# An antibody Fv against a MoaD/ThiS family protein

## The covered surface

The antibody covers a face of strands and neighbouring loops on a MoaD/ThiS family protein from Moorella. This surface combines exposed leucines, charged side chains and glycines that leave the backbone accessible. All structures and binding outcomes here are computer predictions, not measurements.

Target: MRIAVRYLGPASSFSNTASDVLEFDRPVSLQQVLDTITARHNYNFTPPAWALLLEGRGVANENWAGILIEADAEITILPHLSGG

Starting antibody: VH: EVQLQESGPSLVKPSQTLSLTCSVTGDSIVFVQLSWIRKFPGNKLEYMGYILLPTEISYHPSLKSRISITRDTSKNQYYLQLNSVTTEDTATYYCARGIGEYWGQGTSVTVSS VL: DIVLTQSPATLSVTPGDSVSLSCRASQSVDFLFHWYQQKSHESPRLLIKYISVRASGIPSRFSGSGSGTDFTLSINSVETEDFGMYFCQQRSADPYTFGGGTKLEIK

Folding the sequences together gives this model.
């Protein structure tokens, strides 16, 4: 299973790359993907400073641990701004 | 059920600004990637750009000097503005969400004197 | 820009035939590669995402394969509702690009 990660705007400065491809041999939670990113780039992307999209949709902060990714997917990390 | 619908003029004169609206029903636009794509005569598709949250906007390099994509979350709408159009901008314009799991019906725009 | 070249431009078949549509990239593309179907007077529809994953509601007769620069959409036993245009797309590099399309038409 492959997960593409896009680091948009300032996020790419903390990851030192615009993108990643992560590979897993089983379904993983969104939090496990974030832990892998932290291990790879030595920076922890956490709410509320950062927003995360799964397949182009935002993921609420409280749902990060409970969401399973069971197939190839795209994740986007970008700065979270207050207001709309 | 999520639906997208394009609206705007079907005829625009050269050198004018093309302005299109995408109206979204069935889901909020606040946390979704929102795109504009156009299809030229001859079936060529071009990805024009996207808006994602207020802070992330991406444009096709060939359009960067004259394109603007904006949104109004209170109306659940997002917009395309293309300045200084020429006959080469004649196309069917689509709005789409994410990687294209939802598309609008398309709106045909002709640029002609 | 990554140029995607689809072949053939037109494919004439009888319902029940099995077919393959080719898309070749000018440089290597990662797995962010998708197929879209567009029937006459309709919007494009996401068909296959990530080279080989069928989008929601897509029949199992559609499959995708490939890697690097060479990608294939296969339709096993074409049905009458399958006639129309097929486009490949890459999202590996900016700008995102589409192939020129393959028209699947009745023989």
């Amino acid at each position: 299973m492959r997960i593409a990660v896009r680091y948009l705007g300032p996020a790419s400065s903390f990851s030192n790359t615009a993108s990643d491809v992560l590979e897993f041999d089983r379904p993983v939670s969104l939090q496990q993907v974030l832990d892998t990113i932290t291990a790879r780039h030595n920076y922890n992307f956490t709410p509320p400073a950062w927003a995360l999209l799964l397949e182009g949709r935002g993921v609420a902060n409280e749902n990060w641990a409970g969401i399973l990714i069971e197939a190839d997917a795209e994740i986007t990390i970008l700065p979270h701004l207050s207001g709309g | 059920e999520v639906q997208l619908q394009e609206s705007g003029p079907s005829l625009v004169k050269p050198s004018q600004t093309l302005s299109l609206t995408c109206s979204v029903t069935g889901d909020s636009i606040v946390f979704v990637q929102l795109s504009w794509i156009r299809k030229f005569p001859g079936n060529k598709l071009e990805y024009m750009g996207y808006i994602l949250l207020p802070t992330e906007i991406s444009y096709h390099p060939s359009l960067k000097s004259r394109i603007s994509i904006t949104r109004d979350t209170s109306k659940n709408q997002y917009y395309l503005q293309l300045n200084s159009v020429t006959t080469e901008d004649t196309a069917t314009y689509y709005c789409a969400r994410g990687i294209g799991e939802y598309w609008g019906q398309g709106t045909s725009v002709t640029v002609s004197s | 820009d990554i140029v995607l070249t689809q072949s053939p431009a037109t494919l004439s078949v009888t319902p029940g035939d099995s077919v393959s549509l080719s898309c070749r990239a000018s440089q290597s593309v990662d797995f962010l590669f998708h197929w879209y179907q567009q029937k006459s007077h309709e919007s494009p529809r996401l068909l296959i995402k990530y080279i080989s994953v069928r989008a929601s509601g897509i029949p199992s007769r559609f499959s995708g394969s490939g890697s690097g620069t060479d990608f294939t959409l296969s339709i096993n036993s074409v049905e009458t509702e399958d006639f129309g245009m097929y486009f490949c797309q890459q999202r590996s590099a900016d700008p995102y690009t589409f192939g020129g399309g393959t028209k699947l038409e009745i023989k």

Numbering is sequential along each chain. Antibody residues are marked VH or VL, and unmarked residues belong to the target. Each design is compared with its parent, the best design so far.

## The Glu55–Gly58 loop and its neighbours

The first design combines VH Arg97→Lys, VL Phe31→Tyr and VL Tyr50→Arg, and predicted binding is far weaker. No reliable pose emerges, so only the parent's contacts can guide us. There, VH Arg97 sits near the like-charged Arg57, VL Phe31 covers Arg2, Ile3, Ala4, Val21 and Asp72, and VL Tyr50 hydrogen-bonds to Glu55 and the Glu74 backbone. Disturbing either aromatic could be costly, but the effects cannot be separated.

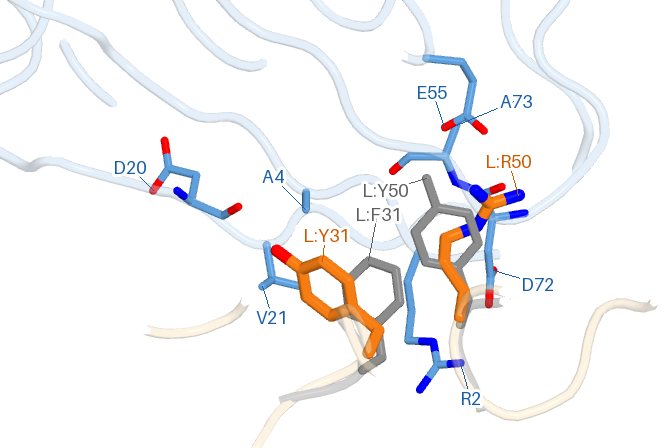
VL Phe31→Tyr and VL Tyr50→Arg, overlaid on the parent's pose near Arg2, Val21, Glu55 and Asp72, with old side chains gray, new ones orange and target residues blue. Only one of the repeated predictions is pictured each time, with dashes for its possible hydrogen bonds; the text follows the consensus of the predictions, so the two can differ.

Together, VH Asp27→Glu, VH Phe31→Ile and VL Lys49→Pro are predicted to destabilize the complex. Again the pose is uncertain. In the parent, VH Asp27 and VL Lys49 form salt bridges with Arg57 and Glu55, while VH Phe31 lies against Gly58 and His80. Proline cannot replace lysine's charge, which is one possible cause.

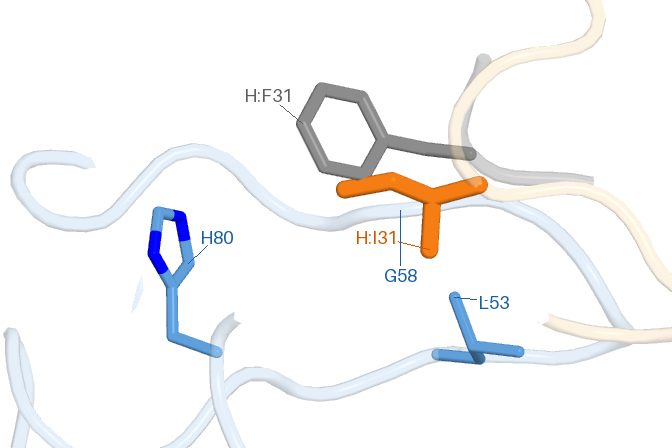
VH Phe31→Ile, with Leu53, Gly58 and His80.

With VL Tyr50→His and VL Tyr96→Phe, predicted binding is about the same. Histidine keeps the hydrogen bond to Glu55 but loses Glu74, and phenylalanine, lacking a hydroxyl, gives up the bond to Arg6. These lost contacts appear dispensable. The starting antibody remains the parent.

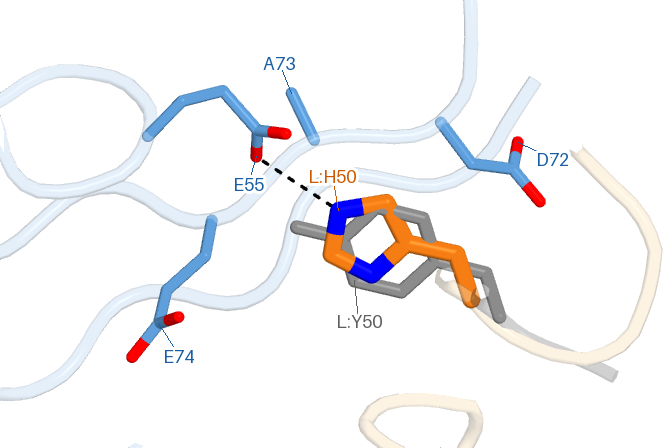
VL Tyr50→His, with Glu55, Asp72, Ala73 and Glu74.

## CDR-H2 and the leucine patch

The design carrying VH Leu52→Phe, VH Leu53→Met and VH Glu101→Asp is a poorer predicted binder, and its placement is uncertain. In the parent, both CDR-H2 leucines touch Leu78, VH Leu52 also meets the target's Leu53, and VH Glu101 only grazes Glu55. A ring at VH 52 may crowd the patch, though that mutation is not tested alone.

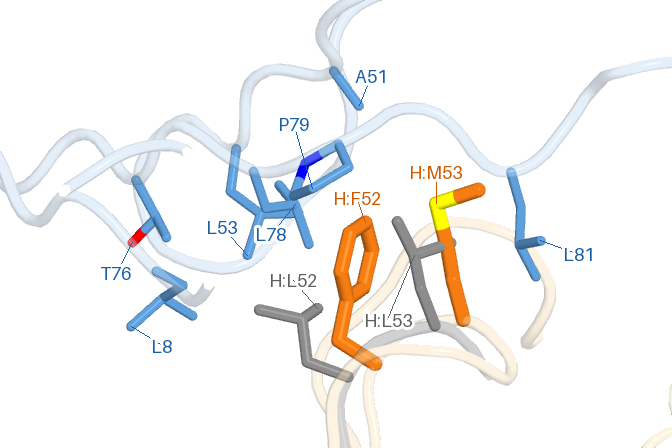
VH Leu52→Phe and VH Leu53→Met, with Leu8, Leu53, Thr76 and Leu78.

Combining VH Ile29→Asp, VH Leu53→Phe and VH Glu56→Tyr makes predicted binding stronger. The aspartate forms a salt bridge with Arg57 where isoleucine had no lasting contact, and the phenylalanine meets His80 instead of Leu78. Tyrosine keeps glutamate's contacts with Leu8 and Leu78, and a ring plausibly suits these nonpolar neighbours better than a charge. No single mutation can be credited, and all three pass into the new parent.

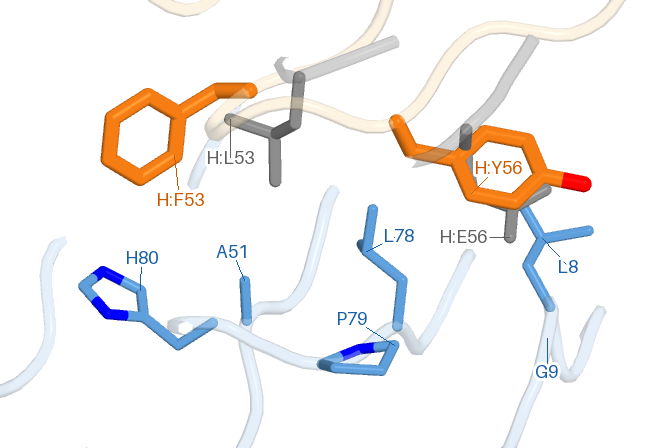
VH Glu56→Tyr and VH Leu53→Phe, with Leu8, Gly9, Leu78 and His80.

On its own, VH Leu52→Val is predicted to stabilize the complex greatly. In this parent the leucine reaches only the target's Leu53, whereas valine touches both Leu53 and Leu78. VH Tyr56 also gains Gly9, and VH Gln33 recovers a hydrogen bond to Arg6, although VH Phe53 loses His80. The shorter side chain probably lets the surfaces fit together better. Valine is kept.

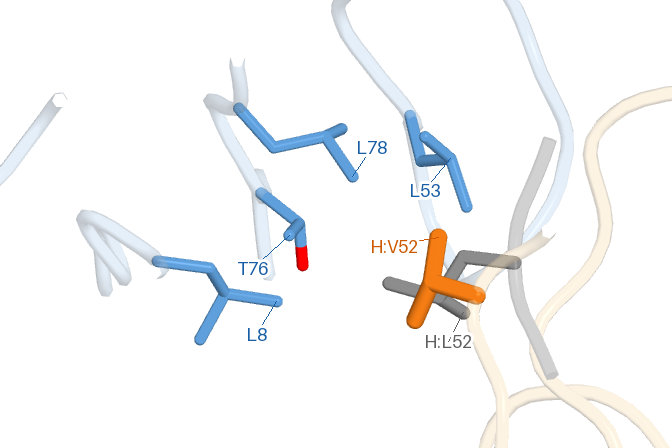
VH Leu52→Val, with Leu8, Leu53, Thr76 and Leu78.

## CDR-H1 and CDR-H3

Pairing VH Phe31→Met with VH Gly98→Glu gives a better predicted binder. The flexible methionine keeps the backbone hydrogen bond to Gly58, trading the ring's contacts with Gly58 and His80 for Ala51 and Leu53. Where glycine hardly reached the target, glutamate lies along Gly56 and Arg57 and forms a salt bridge with the arginine, while VH Asp29 loses its own. Both mutations are carried forward.

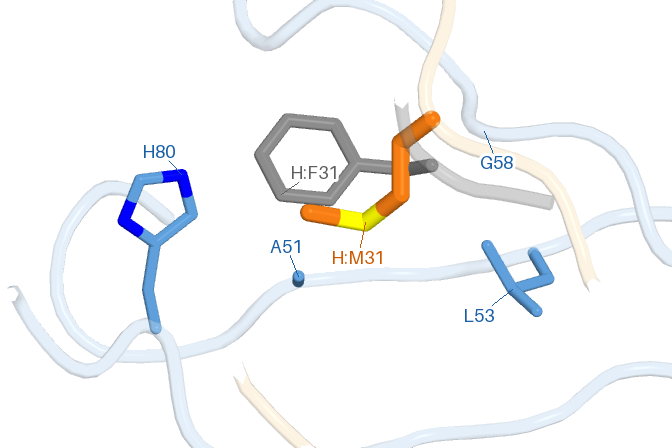
VH Phe31→Met, with Ala51, Leu53, Gly58 and His80.

VH Ile99→Tyr leaves predicted binding essentially unchanged. Isoleucine touches Glu55, while tyrosine adds Gly56, Glu74 and a hydrogen bond to Thr76. Additional contacts need not help, perhaps because burying polar groups costs them their bonds to water. The parent keeps isoleucine.

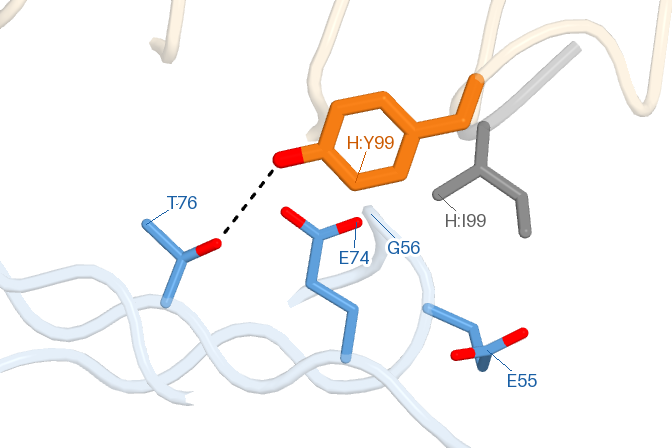
VH Ile99→Tyr, with Glu55, Gly56, Glu74 and Thr76.

Predicted binding is stronger with VH Gln33→Ile. Glutamine's hydrogen bond to Arg6 disappears, as does the one from VL Tyr96. Isoleucine instead rests against Leu53 and Gly56, preserving the backbone hydrogen bond to Gly56. Covering the nonpolar patch seems to be worth more than those polar links, and this design becomes the parent.

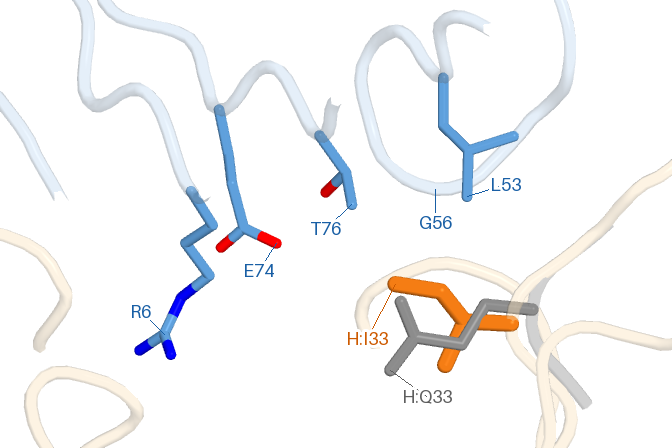
VH Gln33→Ile, with Arg6, Leu53, Gly56 and Thr76.

## Around Arg6, the charged loop and Pro79

VL Ala93→Gln makes no clear difference to predicted binding. Alanine in this CDR-L3 position only brushes Arg6, and glutamine finds no stable partner, so there seems little to gain or lose. Alanine stays.

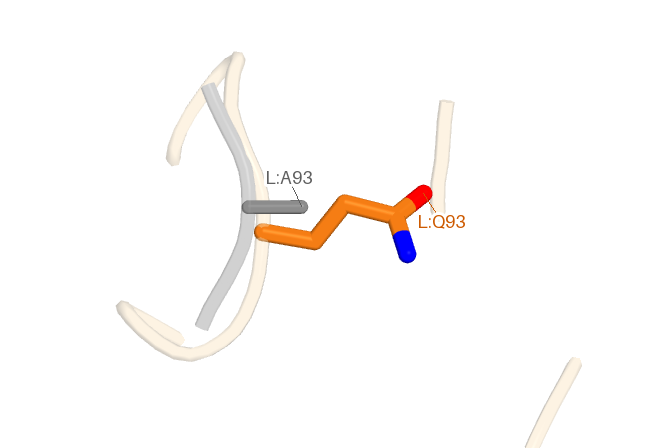
VL Ala93→Gln, with no target residue near enough to be shown.

Reverting with VH Glu98→Gly is predicted to destabilize the complex. The salt bridge to Arg57 goes, along with close contact with Gly56 and Arg57. This single change isolates the glutamate's contribution and suggests that an acid reaching Arg57 matters here. The parent retains it.

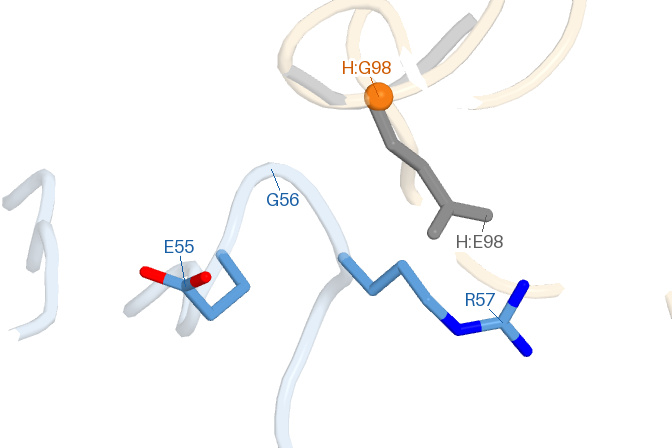
VH Glu98→Gly, with Glu55, Gly56 and Arg57.

The design with VH Tyr50→Phe and VL Tyr50→Phe is an equally good predicted binder, or nearly so. The VH ring moves from slight to closer contact with Leu8. The VL ring loses its hydrogen bonds but still covers Glu55, Asp72, Ala73 and Glu74, suggesting that the ring matters more than the hydroxyl. Neither mutation is adopted.

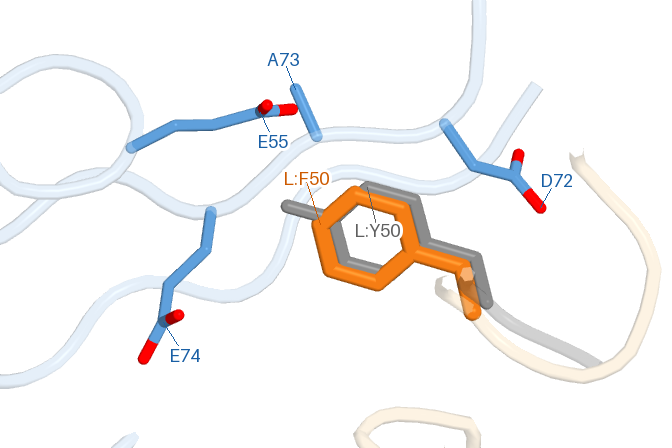
VL Tyr50→Phe, with Glu55, Asp72, Ala73 and Glu74.

After VL Lys49→Arg and VL Tyr96→Leu, predicted binding holds steady. Arginine preserves the salt bridge from this framework position to Glu55, so either positive side chain appears to serve. Leucine largely loses the ring's contact with Arg6, while VL Leu32 picks up Arg6 and Glu74, possibly compensating. The parent is unchanged.

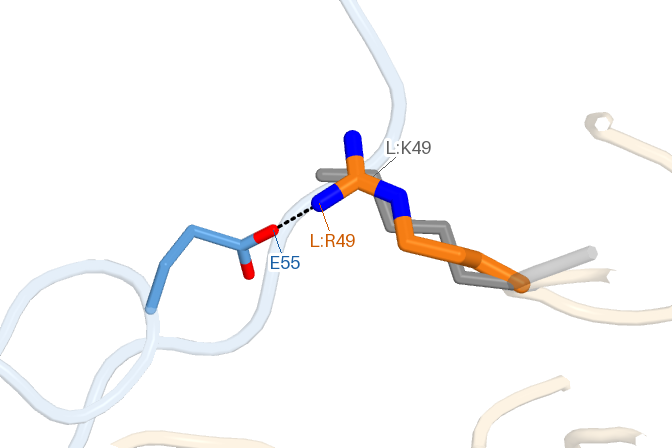
VL Lys49→Arg, with Glu55.

VH Thr55→Gly yields a poorer predicted binder. Threonine in this CDR-H2 position nestles against Pro79 and Leu81, and glycine makes no lasting contact. Gains elsewhere, including a restored salt bridge from VH Asp29 to Arg57, apparently do not make up for it. Glycine may also loosen the loop. Threonine stays.

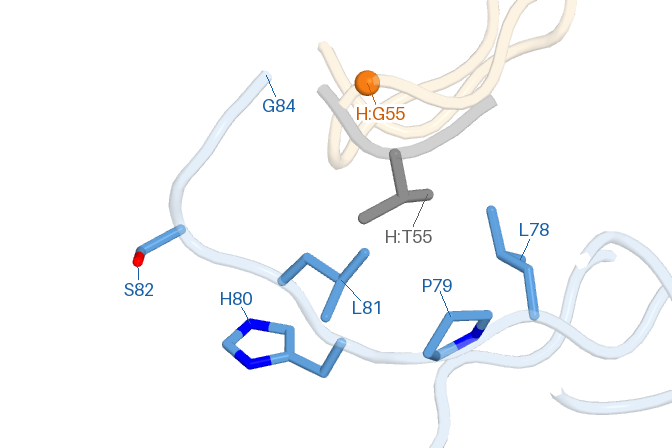
VH Thr55→Gly, with Leu78, Pro79, His80 and Leu81.

With VL Asp94→Asn, predicted binding barely moves. The aspartate is only marginally in contact with Arg6, and asparagine has no consistent partner. The charge seems too peripheral to count, and the mutation is not kept.

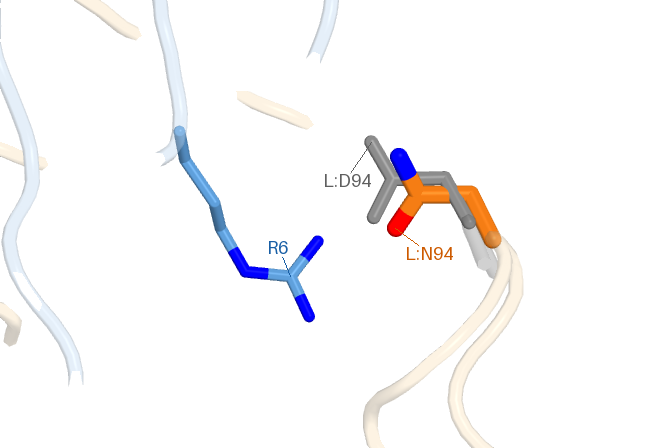
VL Asp94→Asn, with Arg6.

## What the surface asks of a binder

The best design is the one formed on adding VH Gln33→Ile. It also carries VH Asp29, Met31, Val52, Phe53, Tyr56 and Glu98, with VL unchanged. Its modelled interface is confident, and predicted binding is far stronger than at the start.

Best design: VH: EVQLQESGPSLVKPSQTLSLTCSVTGDSDVMVILSWIRKFPGNKLEYMGYIVFPTYISYHPSLKSRISITRDTSKNQYYLQLNSVTTEDTATYYCAREIGEYWGQGTSVTVSS VL: DIVLTQSPATLSVTPGDSVSLSCRASQSVDFLFHWYQQKSHESPRLLIKYISVRASGIPSRFSGSGSGTDFTLSINSVETEDFGMYFCQQRSADPYTFGGGTKLEIK

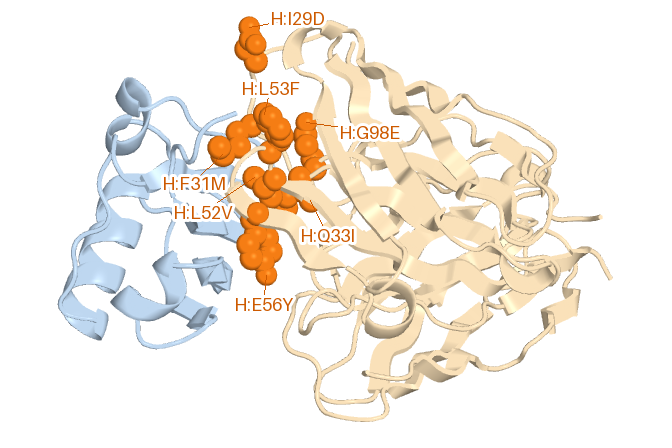
The whole complex, with the target pale blue, the antibody pale orange and side chains that differ from the start as orange spheres.

The predictions favor well-fitted nonpolar side chains over Leu53 and Leu78, most clearly valine at VH 52, with isoleucine at VH 33 covering Leu53 and Gly56. VH Met31 and VH Tyr56 extend this cover toward Ala51 and Leu8, although neither is tested alone. They also favor glutamate at VH 98 for Arg57 and a side chain such as threonine at VH 55 against Pro79 and Leu81. Backbone hydrogen bonds from VH 31 and VH 33 to Gly58 and Gly56 persist through the substitutions kept there.

On VL, the better-predicted designs retain phenylalanine at 31, a positive charge at 49 facing Glu55, and an aromatic ring at 50. The substitutions tried at VL 93, 94 and 96 matter little.

The predictions argue against glycine at VH 55 or VH 98. With less certainty, because these appear only in combinations, they also discourage a bulky ring at VH 52, proline at VL 49 and arginine at VL 50.